The target is Cupin from Capnocytophaga, and the sequence used may be one domain of it. The binder is an 80-residue minibinder.

Target sequence: MMTASMLKDVTYKDDKPNVEVILETEFTKEVRIAFKEGQIMKRHKAPRAIVVQVLEGKINFEVGETIYQLNKGDFITLKATIVHELKALENSVVRLSLSKYETQEIEKSKK

Starting binder sequence: GIEEIIERIFKRFRDEDTSPEDILIELYYELEEEAEDGDEEVREFFDSFQDIVYMYWLENGDINVETIERMFERFWEANQ

In silico complex, binder last:
């Protein structure tokens, strides 16, 4: 059994979001991303499905031409193929959960 | 085999302004071509390598071809 905190001892960087792995298990990697206001995590995609949660602050989460404004407590989840970008509208702490397993529904549904 | 693939792919990408995503896609296709049917070990190896590159990119905000090449060489050696 392991415990960890996304909100204890948060530090920020001046020139880029501060990324730190807080907890890693057999099935997930739990990453904290600390943003100063205006910082951007540039367009990219993850190798597997992710859940992104805003723990403090406010984030514009861009997917395609849509911007989802995420406030404290809000989640968004993405499949690996989805290109996304994050921009902090204020100092923010973001939890990124990277799955260590693939979703397999497509393989089971051979049509 | 693998040494030739590494040299060809990474030499090409050093001469071009190629995104990390494109590098990984090309590397996967070249490795898949060398693998016979049922060589899932190569596919699992590549999936693990993608994670390593992703975390590096998250932590540093950027990654270049030379760094991806060095990471691949170290990862390949560790998995022999």
């Amino acid at each position: 059994m392991m415990t960890a905190s996304m909100l204890k001892d948060v530090t920020y960087k001046d020139d880029k979001p501060n990324v730190e792995v807080i907890l890693e298990t057999e099935f997930t990697k739990e990453v904290r991303i600390a943003f100063k206001e205006g910082q951007i995590m540039k367009r990219h995609k993850a190798p597997r499905a992710i859940v992104v949660q805003v723990l403090e602050g406010k984030i514009n989460f861009e997917v395609g031409e849509t911007i989802y404004q995420l406030n404290k407590g809000d989640f968004i989840t993405l499949k690996a193929t989805i290109v996304h970008e994050l921009k902090a509208l204020e100092n923010s702490v973001v939890r990124l959960s990277l799955s260590k397993y693939e979703t397999q529904e497509i393989e089971k549904s051979k049509k | 085999g693998i040494e030739e693939i590494i040299e060809r792919i990474f030499k090409r990408f050093r001469d071009e302004d190629t995104s990390p995503e494109d590098i990984l896609i090309e590397l996967y296709y070249e490795l898949e071509e060398e693998a016979e049917d049922g060589d899932e070990e190569v596919r699992e190896f590549f999936d693990s390598f993608q994670d390593i590159v992703y975390m590096y990119w998250l932590e540093n905000g950027d990654i270049n071809v030379e760094t991806i090449e060095r990471m691949f060489e170290r990862f390949w050696e560790a998995n022999q």

Both the structures and the outcomes below are computational: models generated the interfaces, and scoring those models gave the predicted binding effects, so nothing here was measured.

Round 1: p.Asn60Leu

This edit replaced a polar side chain near the end of the binder's helix 3 with a greasy one. It came out behind the starting design in the prediction, so the start remained the current lead. Asn60 had made only slight contact with the target's Lys16, and with Leu60 the modelling no longer settled on a trustworthy placement of the binder. A likely reason is polarity: a purely hydrophobic side chain has little to offer a charged lysine.

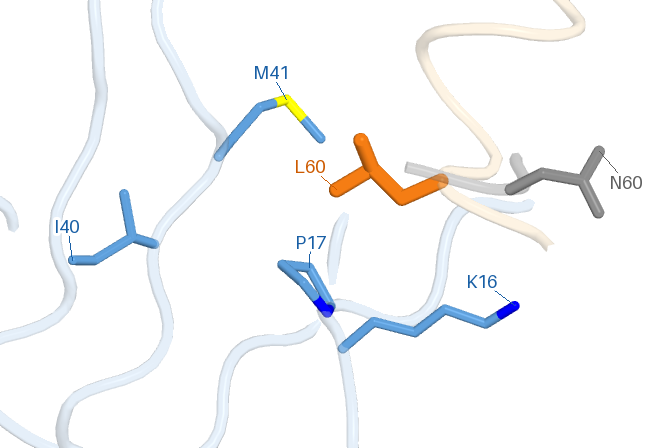
p.Asn60Leu in close-up, with the old side chain in gray, the new one in orange and the target's Lys16, Pro17, Ile40 and Met41 in blue. The close-ups each come from a single predicted structure, whose polar contacts are dashed; the description keeps to bonds found in a majority of the models.

Round 2: p.Leu58Tyr

Here a mid-sized aliphatic residue on helix 3 became a larger aromatic one with a hydroxyl. The variant was a poorer predicted binder than the current lead and was dropped. Leu58 had been resting against the target's Val19 and Met41, both hydrophobic. With Tyr58 no dependable binding pose came out, so there are no new contacts to compare. The extra bulk and the polar hydroxyl probably suit that greasy spot less well than leucine did.

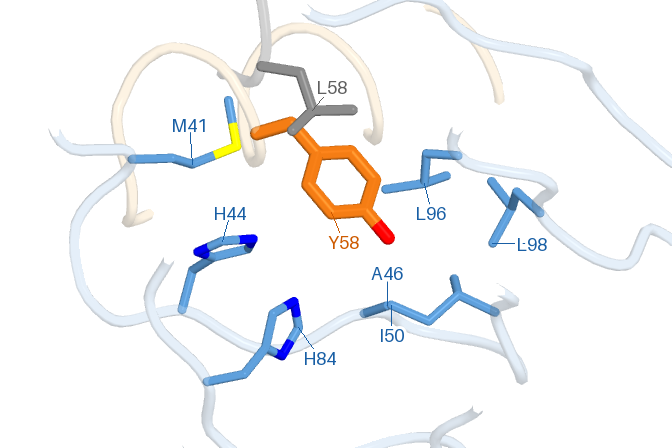
p.Leu58Tyr in close-up, with target residues including Met41, His44, Ala46 and Leu96.

Round 3: p.Met55Glu

This edit put a negative charge on helix 3 in place of a long, flexible hydrophobic side chain. The prediction again placed the variant behind the current lead, which stayed as it was. Met55 had lain against the target's Lys29 and Val31. Glu55 might have been expected to pair with that lysine, but the model gave no reliable pose in which it did. The likely problem is charge, since a carboxylate is a poor neighbor for Val31.

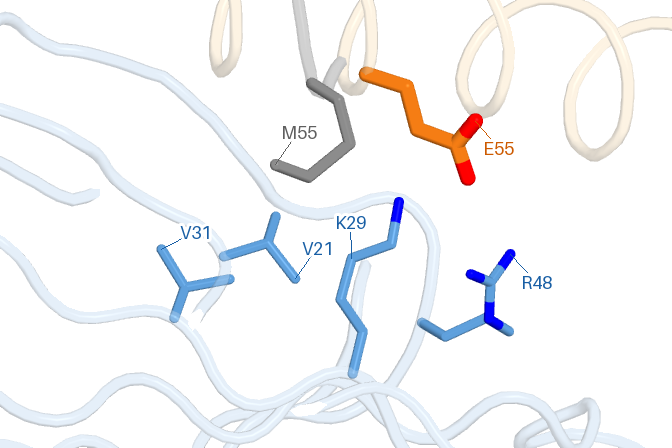
p.Met55Glu in close-up, with the target's Val21, Lys29, Val31 and Arg48.

Round 4: p.Trp57Phe

One aromatic residue on helix 3 was exchanged for a smaller one with no polar group. This was a better predicted binder than the starting design, and Phe57 was carried forward in the new current lead. The contacts themselves hardly explain the gain: Trp57 had sat against the target's Met41, Lys42 and His44, and Phe57 touched the same three. The smaller ring may simply fit that patch more comfortably, but that is only an inference.

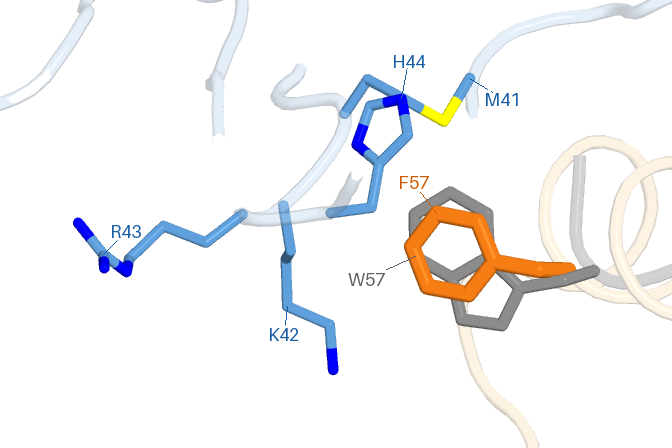
p.Trp57Phe in close-up, with the target's Met41, Lys42, Arg43 and His44.

Round 5: p.Ile23Val

This was a conservative trim on helix 2, one aliphatic side chain swapped for a slightly smaller one. The prediction could not separate the variant from the current lead, so the edit was not kept. Neither Ile23 nor Val23 held any steady contact with the target. With so small a change in size, at a position that does not touch the partner, a neutral result is unsurprising.

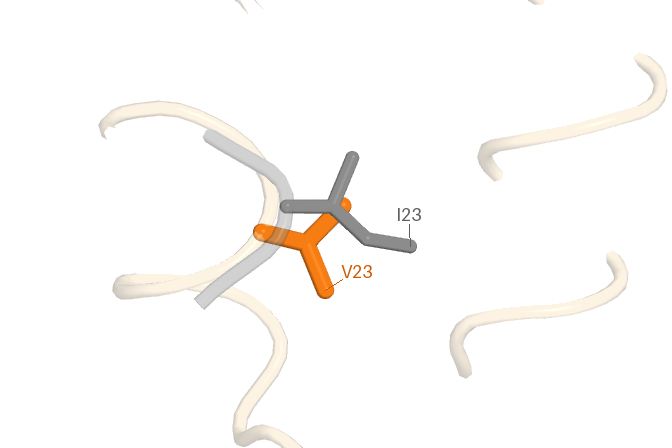
p.Ile23Val in close-up, where no target residue is close enough to be drawn.

Round 6: p.Tyr29Asp

Further along helix 2, a large aromatic residue became a small acidic one. The result was level with the current lead, and Tyr29 was retained. Tyr29 had no lasting contact with the target, whereas Asp29 formed a salt bridge with the target's Lys45. The binder also shifted in its modelled pose, bringing its neighbor Tyr28 up against the target's Ala46. Opposite charges make the new pairing sensible, yet these additions brought no predicted advantage, and the contacts do not say what offset them.

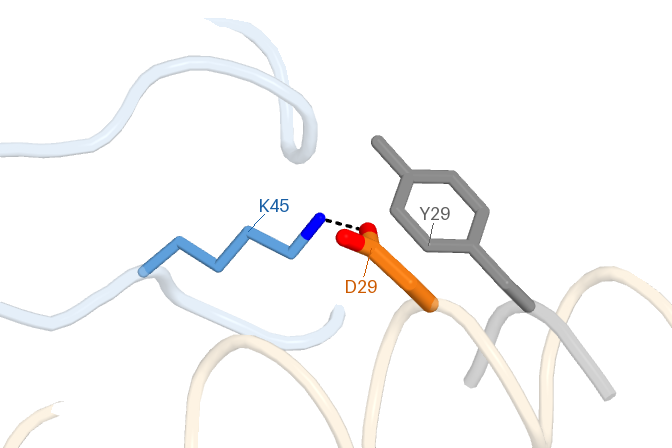
p.Tyr29Asp in close-up, with the old binder laid onto the new pose and the target's Lys45 shown.

Round 7: p.Asp62Glu

In the loop after helix 3, one acidic residue was exchanged for another that is longer by one carbon. The variant scored about even with the current lead, which was left unchanged. Asp62 had formed a salt bridge with the target's Lys42, and Glu62 kept no steady contact at all. The charge was the same, so the difference in length probably upset the pairing. Losing it made no clear difference to the prediction, which suggests that this salt bridge was not decisive in that design.

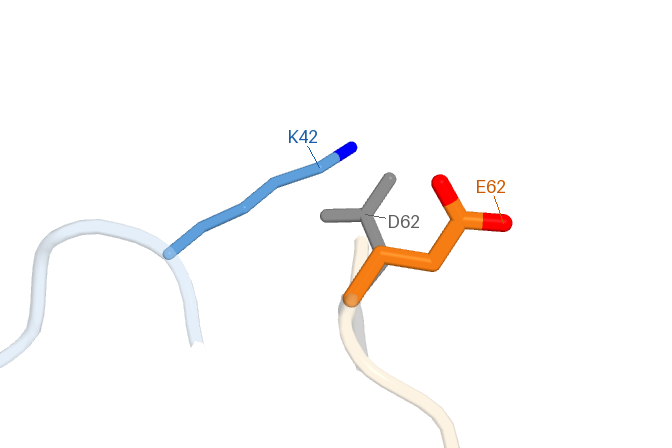
p.Asp62Glu in close-up, with the target's Lys42.

Round 8: p.Gly61Asp

Next door in the same loop, a glycine was given an acidic side chain. This variant fell far behind the current lead in the prediction and was discarded. Gly61 had only grazed the target's Lys42. On charge alone an aspartate near a lysine looks attractive, but the modelling found no pose it could stand behind. Glycine has no side chain, so one plausible reading is that this tight spot has no room for one.

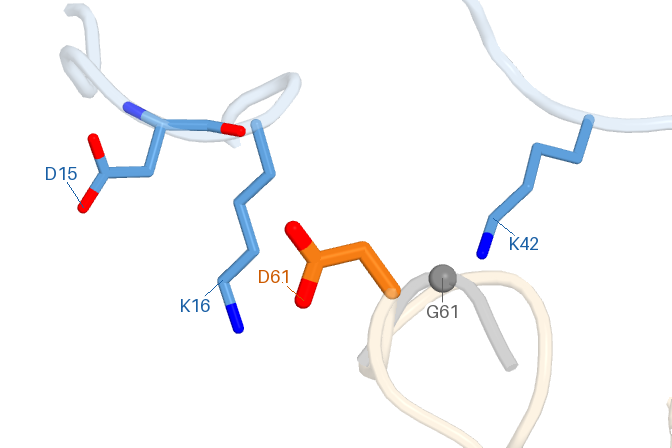
p.Gly61Asp in close-up, with the target's Asp15, Lys16 and Lys42.

Round 9: p.Leu58Ile

This edit returned to position 58 on helix 3, swapping leucine for its isomer, with the same atoms branched differently. It was a poorer predicted binder than the current lead, so Leu58 stayed. Ile58 still lay against the target's Val19 and Met41, just as Leu58 had, although the binder as a whole moved in its pose. The listed contacts therefore do not account for the drop. Since polarity and atom count were unchanged, side-chain shape is the likeliest culprit.

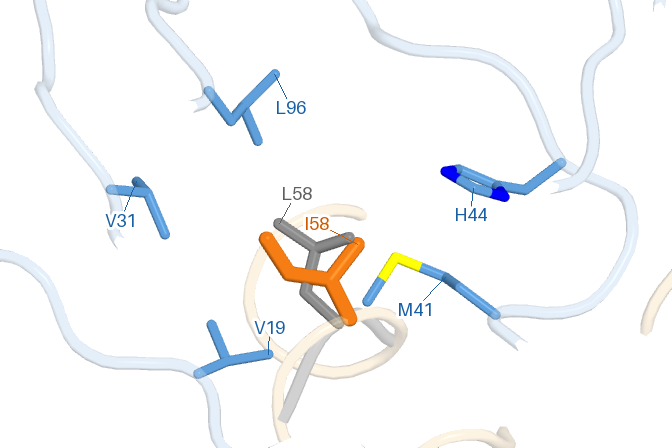
p.Leu58Ile in close-up, with target residues including Val19, Val31, Met41 and His44.

Round 10: p.Glu59Ser

A long acidic side chain on helix 3 was cut down to a short, uncharged one. The variant came out far behind in the prediction, and the current lead kept Glu59. That residue had done two things: its side chain lay along the target's Val19, and its backbone hydrogen-bonded to the target's Lys16. With Ser59 the model offered no placement worth trusting. Serine is too short to cover Val19 as glutamate did, which may be part of the reason.

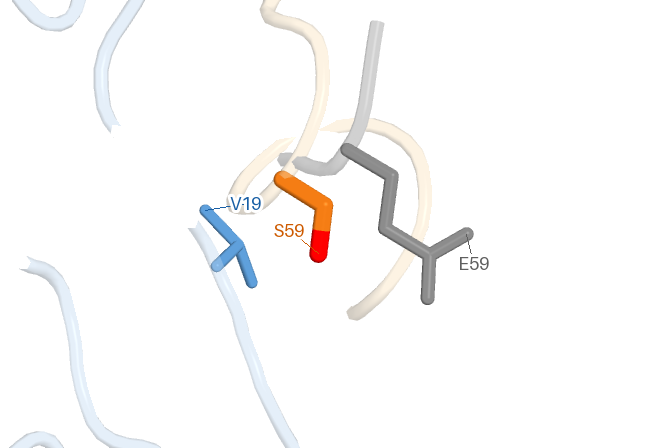
p.Glu59Ser in close-up, with the variant laid onto the earlier design's pose and the target's Val19 shown.

Round 11: p.Phe57Tyr

This edit added a hydroxyl to the phenylalanine gained at position 57. The prediction put it behind the current lead, so Phe57 was kept. The Tyr57 side chain did gain a hydrogen bond to the backbone of the target's Arg43, and it still touched His44. In exchange it lost its contacts with Met41 and Lys42, and the binder's Asp62 lost its salt bridge with Lys42. The added polarity seems to have cost more hydrophobic contact than one hydrogen bond could repay.

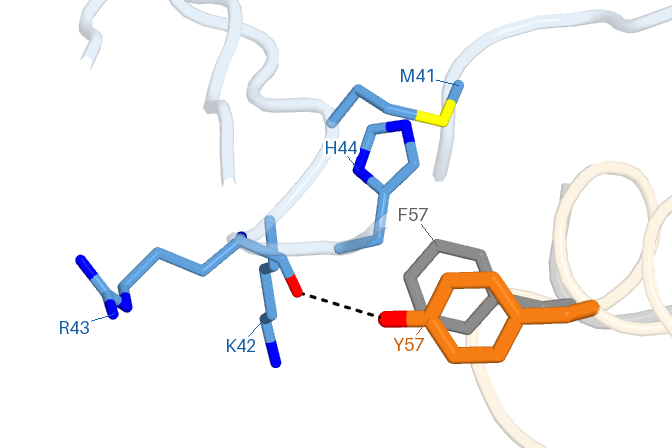
p.Phe57Tyr in close-up, with the target's Met41, Lys42, Arg43 and His44.

Round 12: p.Glu36Leu

At the far end of helix 2, an acidic residue became a hydrophobic one. The variant was predicted to bind about as well as the current lead, and the edit was not adopted. Neither Glu36 nor Leu36 had a steady contact with the target, although the modelled pose did shift. A change of charge this far from the partner apparently mattered little, and the contacts give no further explanation.

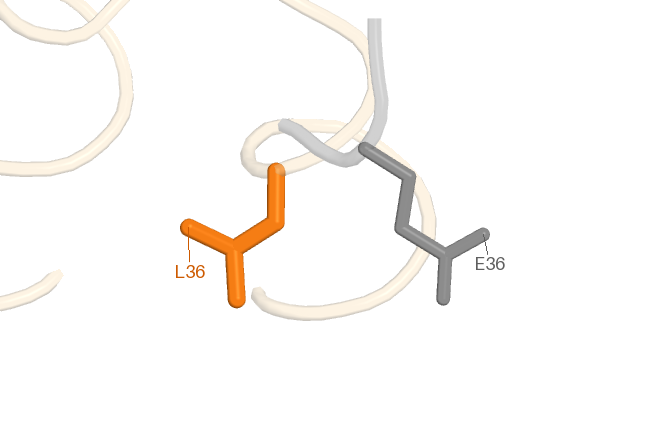
p.Glu36Leu in close-up, with the old binder laid onto the new pose and no target residue close enough to be drawn.

Round 13: p.Leu58Trp

Position 58 was tested again, this time with the largest natural side chain. The variant landed far behind the current lead in the prediction, and Leu58 was retained. As before, the leucine had been touching the target's Val19 and Met41. The model could not settle on a believable pose with Trp58. Tryptophan is hydrophobic enough for the company, so its bulk is the more likely obstacle.

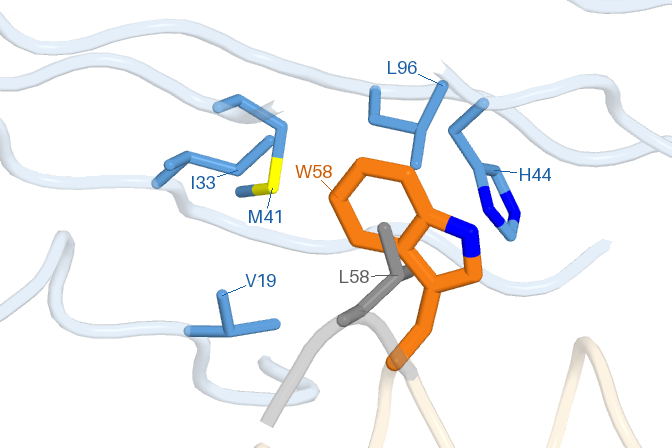
p.Leu58Trp in close-up, with target residues including Val19, Ile33, Met41 and His44.

Round 14: p.Leu24Gln

On helix 2, a hydrophobic residue gave way to a polar, uncharged one. The variant came out ahead in the prediction and became the current lead, carrying Gln24 alongside Phe57. Leu24 had no steady target contact, whereas Gln24 lay against the target's His44 and its side chain hydrogen-bonded to the backbone of Lys45. The pose shifted too. Ile25 now touched the target's Arg43, His44 and Val83, while Gln50 lost Pro47 and Asp62 lost its salt bridge with Lys42. Glutamine's ability to hydrogen-bond probably helped, though the shift makes its share hard to isolate.

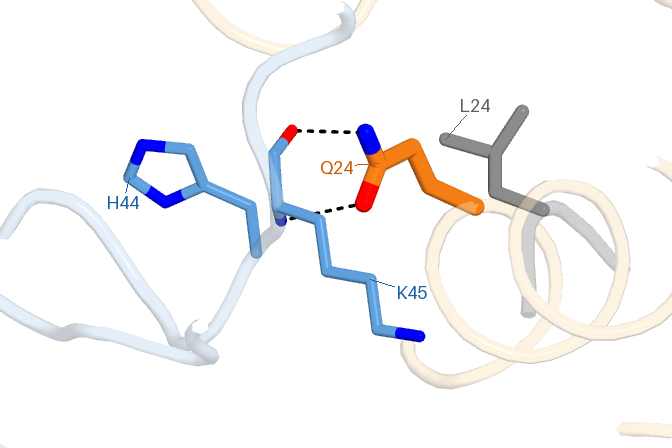
p.Leu24Gln in close-up, with the old binder laid onto the new pose and the target's His44 and Lys45 shown.

Round 15: p.Glu21Ala

Near the start of helix 2, an acidic side chain was cut back to a methyl group. The outcome was roughly equal to the current lead, so Glu21 stayed. Glu21 had been paired with the target's Lys42 in a salt bridge, and Ala21, having no charge, touched nothing steadily. Leu58 also lost a contact with His44. As at position 62, giving up a salt bridge to Lys42 carried no clear predicted penalty.

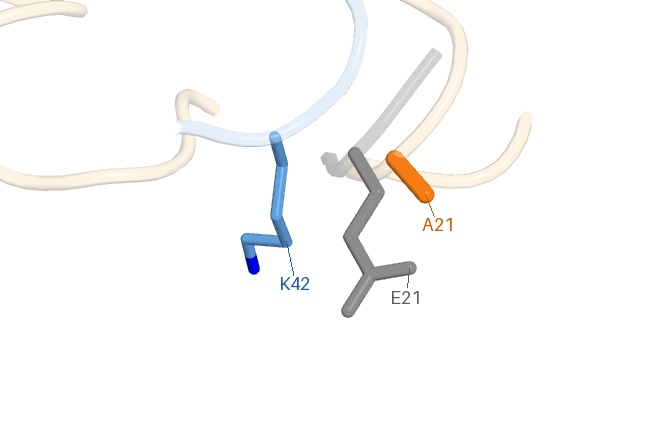
p.Glu21Ala in close-up, with the target's Lys42.

Round 16: p.Tyr28Glu

A large aromatic residue on helix 2 was replaced by an acidic one. The prediction showed no real difference from the current lead, and Tyr28 was kept. Tyr28 had spread over the target's Lys45, Ala46 and Pro47, while Glu28 held on to Lys45 alone. Elsewhere, Gln50 picked up Pro47 and Tyr54 let go of His44. An acid suits a lysine, which may have balanced the loss of hydrophobic contact.

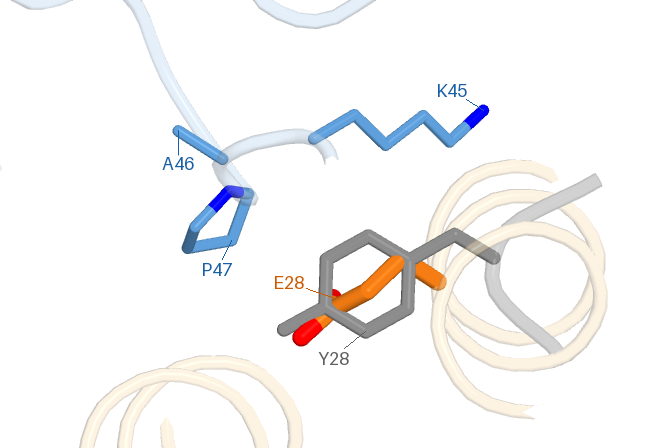
p.Tyr28Glu in close-up, with the target's Lys45, Ala46 and Pro47.

Round 17: p.Glu26Ala

This edit removed a negative charge from helix 2, leaving a small, neutral side chain. It was a better predicted binder than the current lead and took its place. Neither Glu26 nor Ala26 touched the target steadily, so the benefit was not a direct contact. Asp62 regained its salt bridge with Lys42, while Leu58 lost a contact with His44. Since losing that same salt bridge had not clearly hurt in Round 7, it is a doubtful explanation, and the cause remains open.

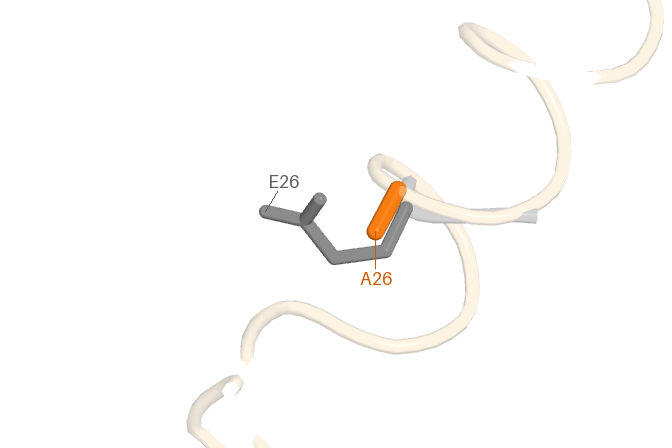
p.Glu26Ala in close-up, where no target residue is close enough to be drawn.

What this target wants from a binder

The best design overall was the one from Round 17, combining p.Trp57Phe, p.Leu24Gln and p.Glu26Ala. It was predicted to bind far better than the start, with a confident modelled interface.

Final binder sequence: GIEEIIERIFKRFRDEDTSPEDIQIALYYELEEEAEDGDEEVREFFDSFQDIVYMYFLENGDINVETIERMFERFWEANQ

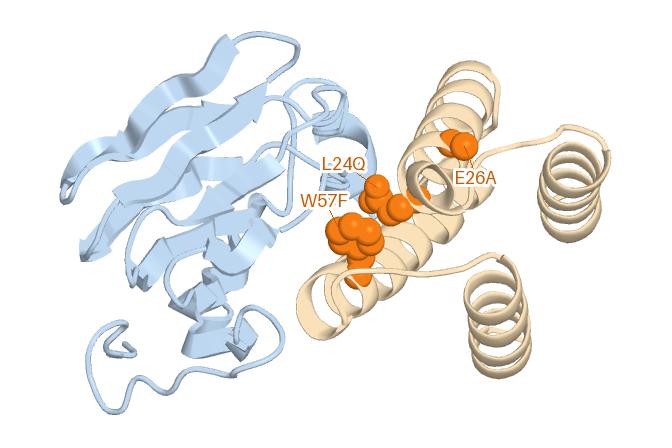
The whole final complex, with the target in pale blue, the binder in pale orange and the side chains that differ from the start as orange spheres.

The predictions favor a hydrophobic core on helix 3. Position 58 should stay leucine, since tyrosine, tryptophan and even isoleucine all fell behind against Val19 and Met41. Position 57 favors phenylalanine over both tryptophan and tyrosine. Position 55 should stay hydrophobic beside Val31, as glutamate did poorly there. Tyr54, never varied, covers a broad patch that includes Ala46, Pro47 and Leu98.

Around that core, the target's basic residues invite acids. In the final model Asp22 pairs with Arg43, Glu32 with Lys45, and Asp47 and Asp51 with Arg48, though none of these was tested, and Asp47 also sits near the target's like-charged Glu105. Salt bridges to Lys42 look optional, judging by positions 21 and 62. On helix 2, glutamine at 24 is favored for reaching His44 and Lys45, with Ile25 beside it. Position 28 tolerated either tyrosine or glutamate.

The end of helix 3 deserves caution: keep Glu59, Asn60 and Gly61, because the single replacement tried at each did worse, most severely at 59 and 61. Finally, a position without target contact can still matter, as alanine at 26 suggests, even when the model does not show why.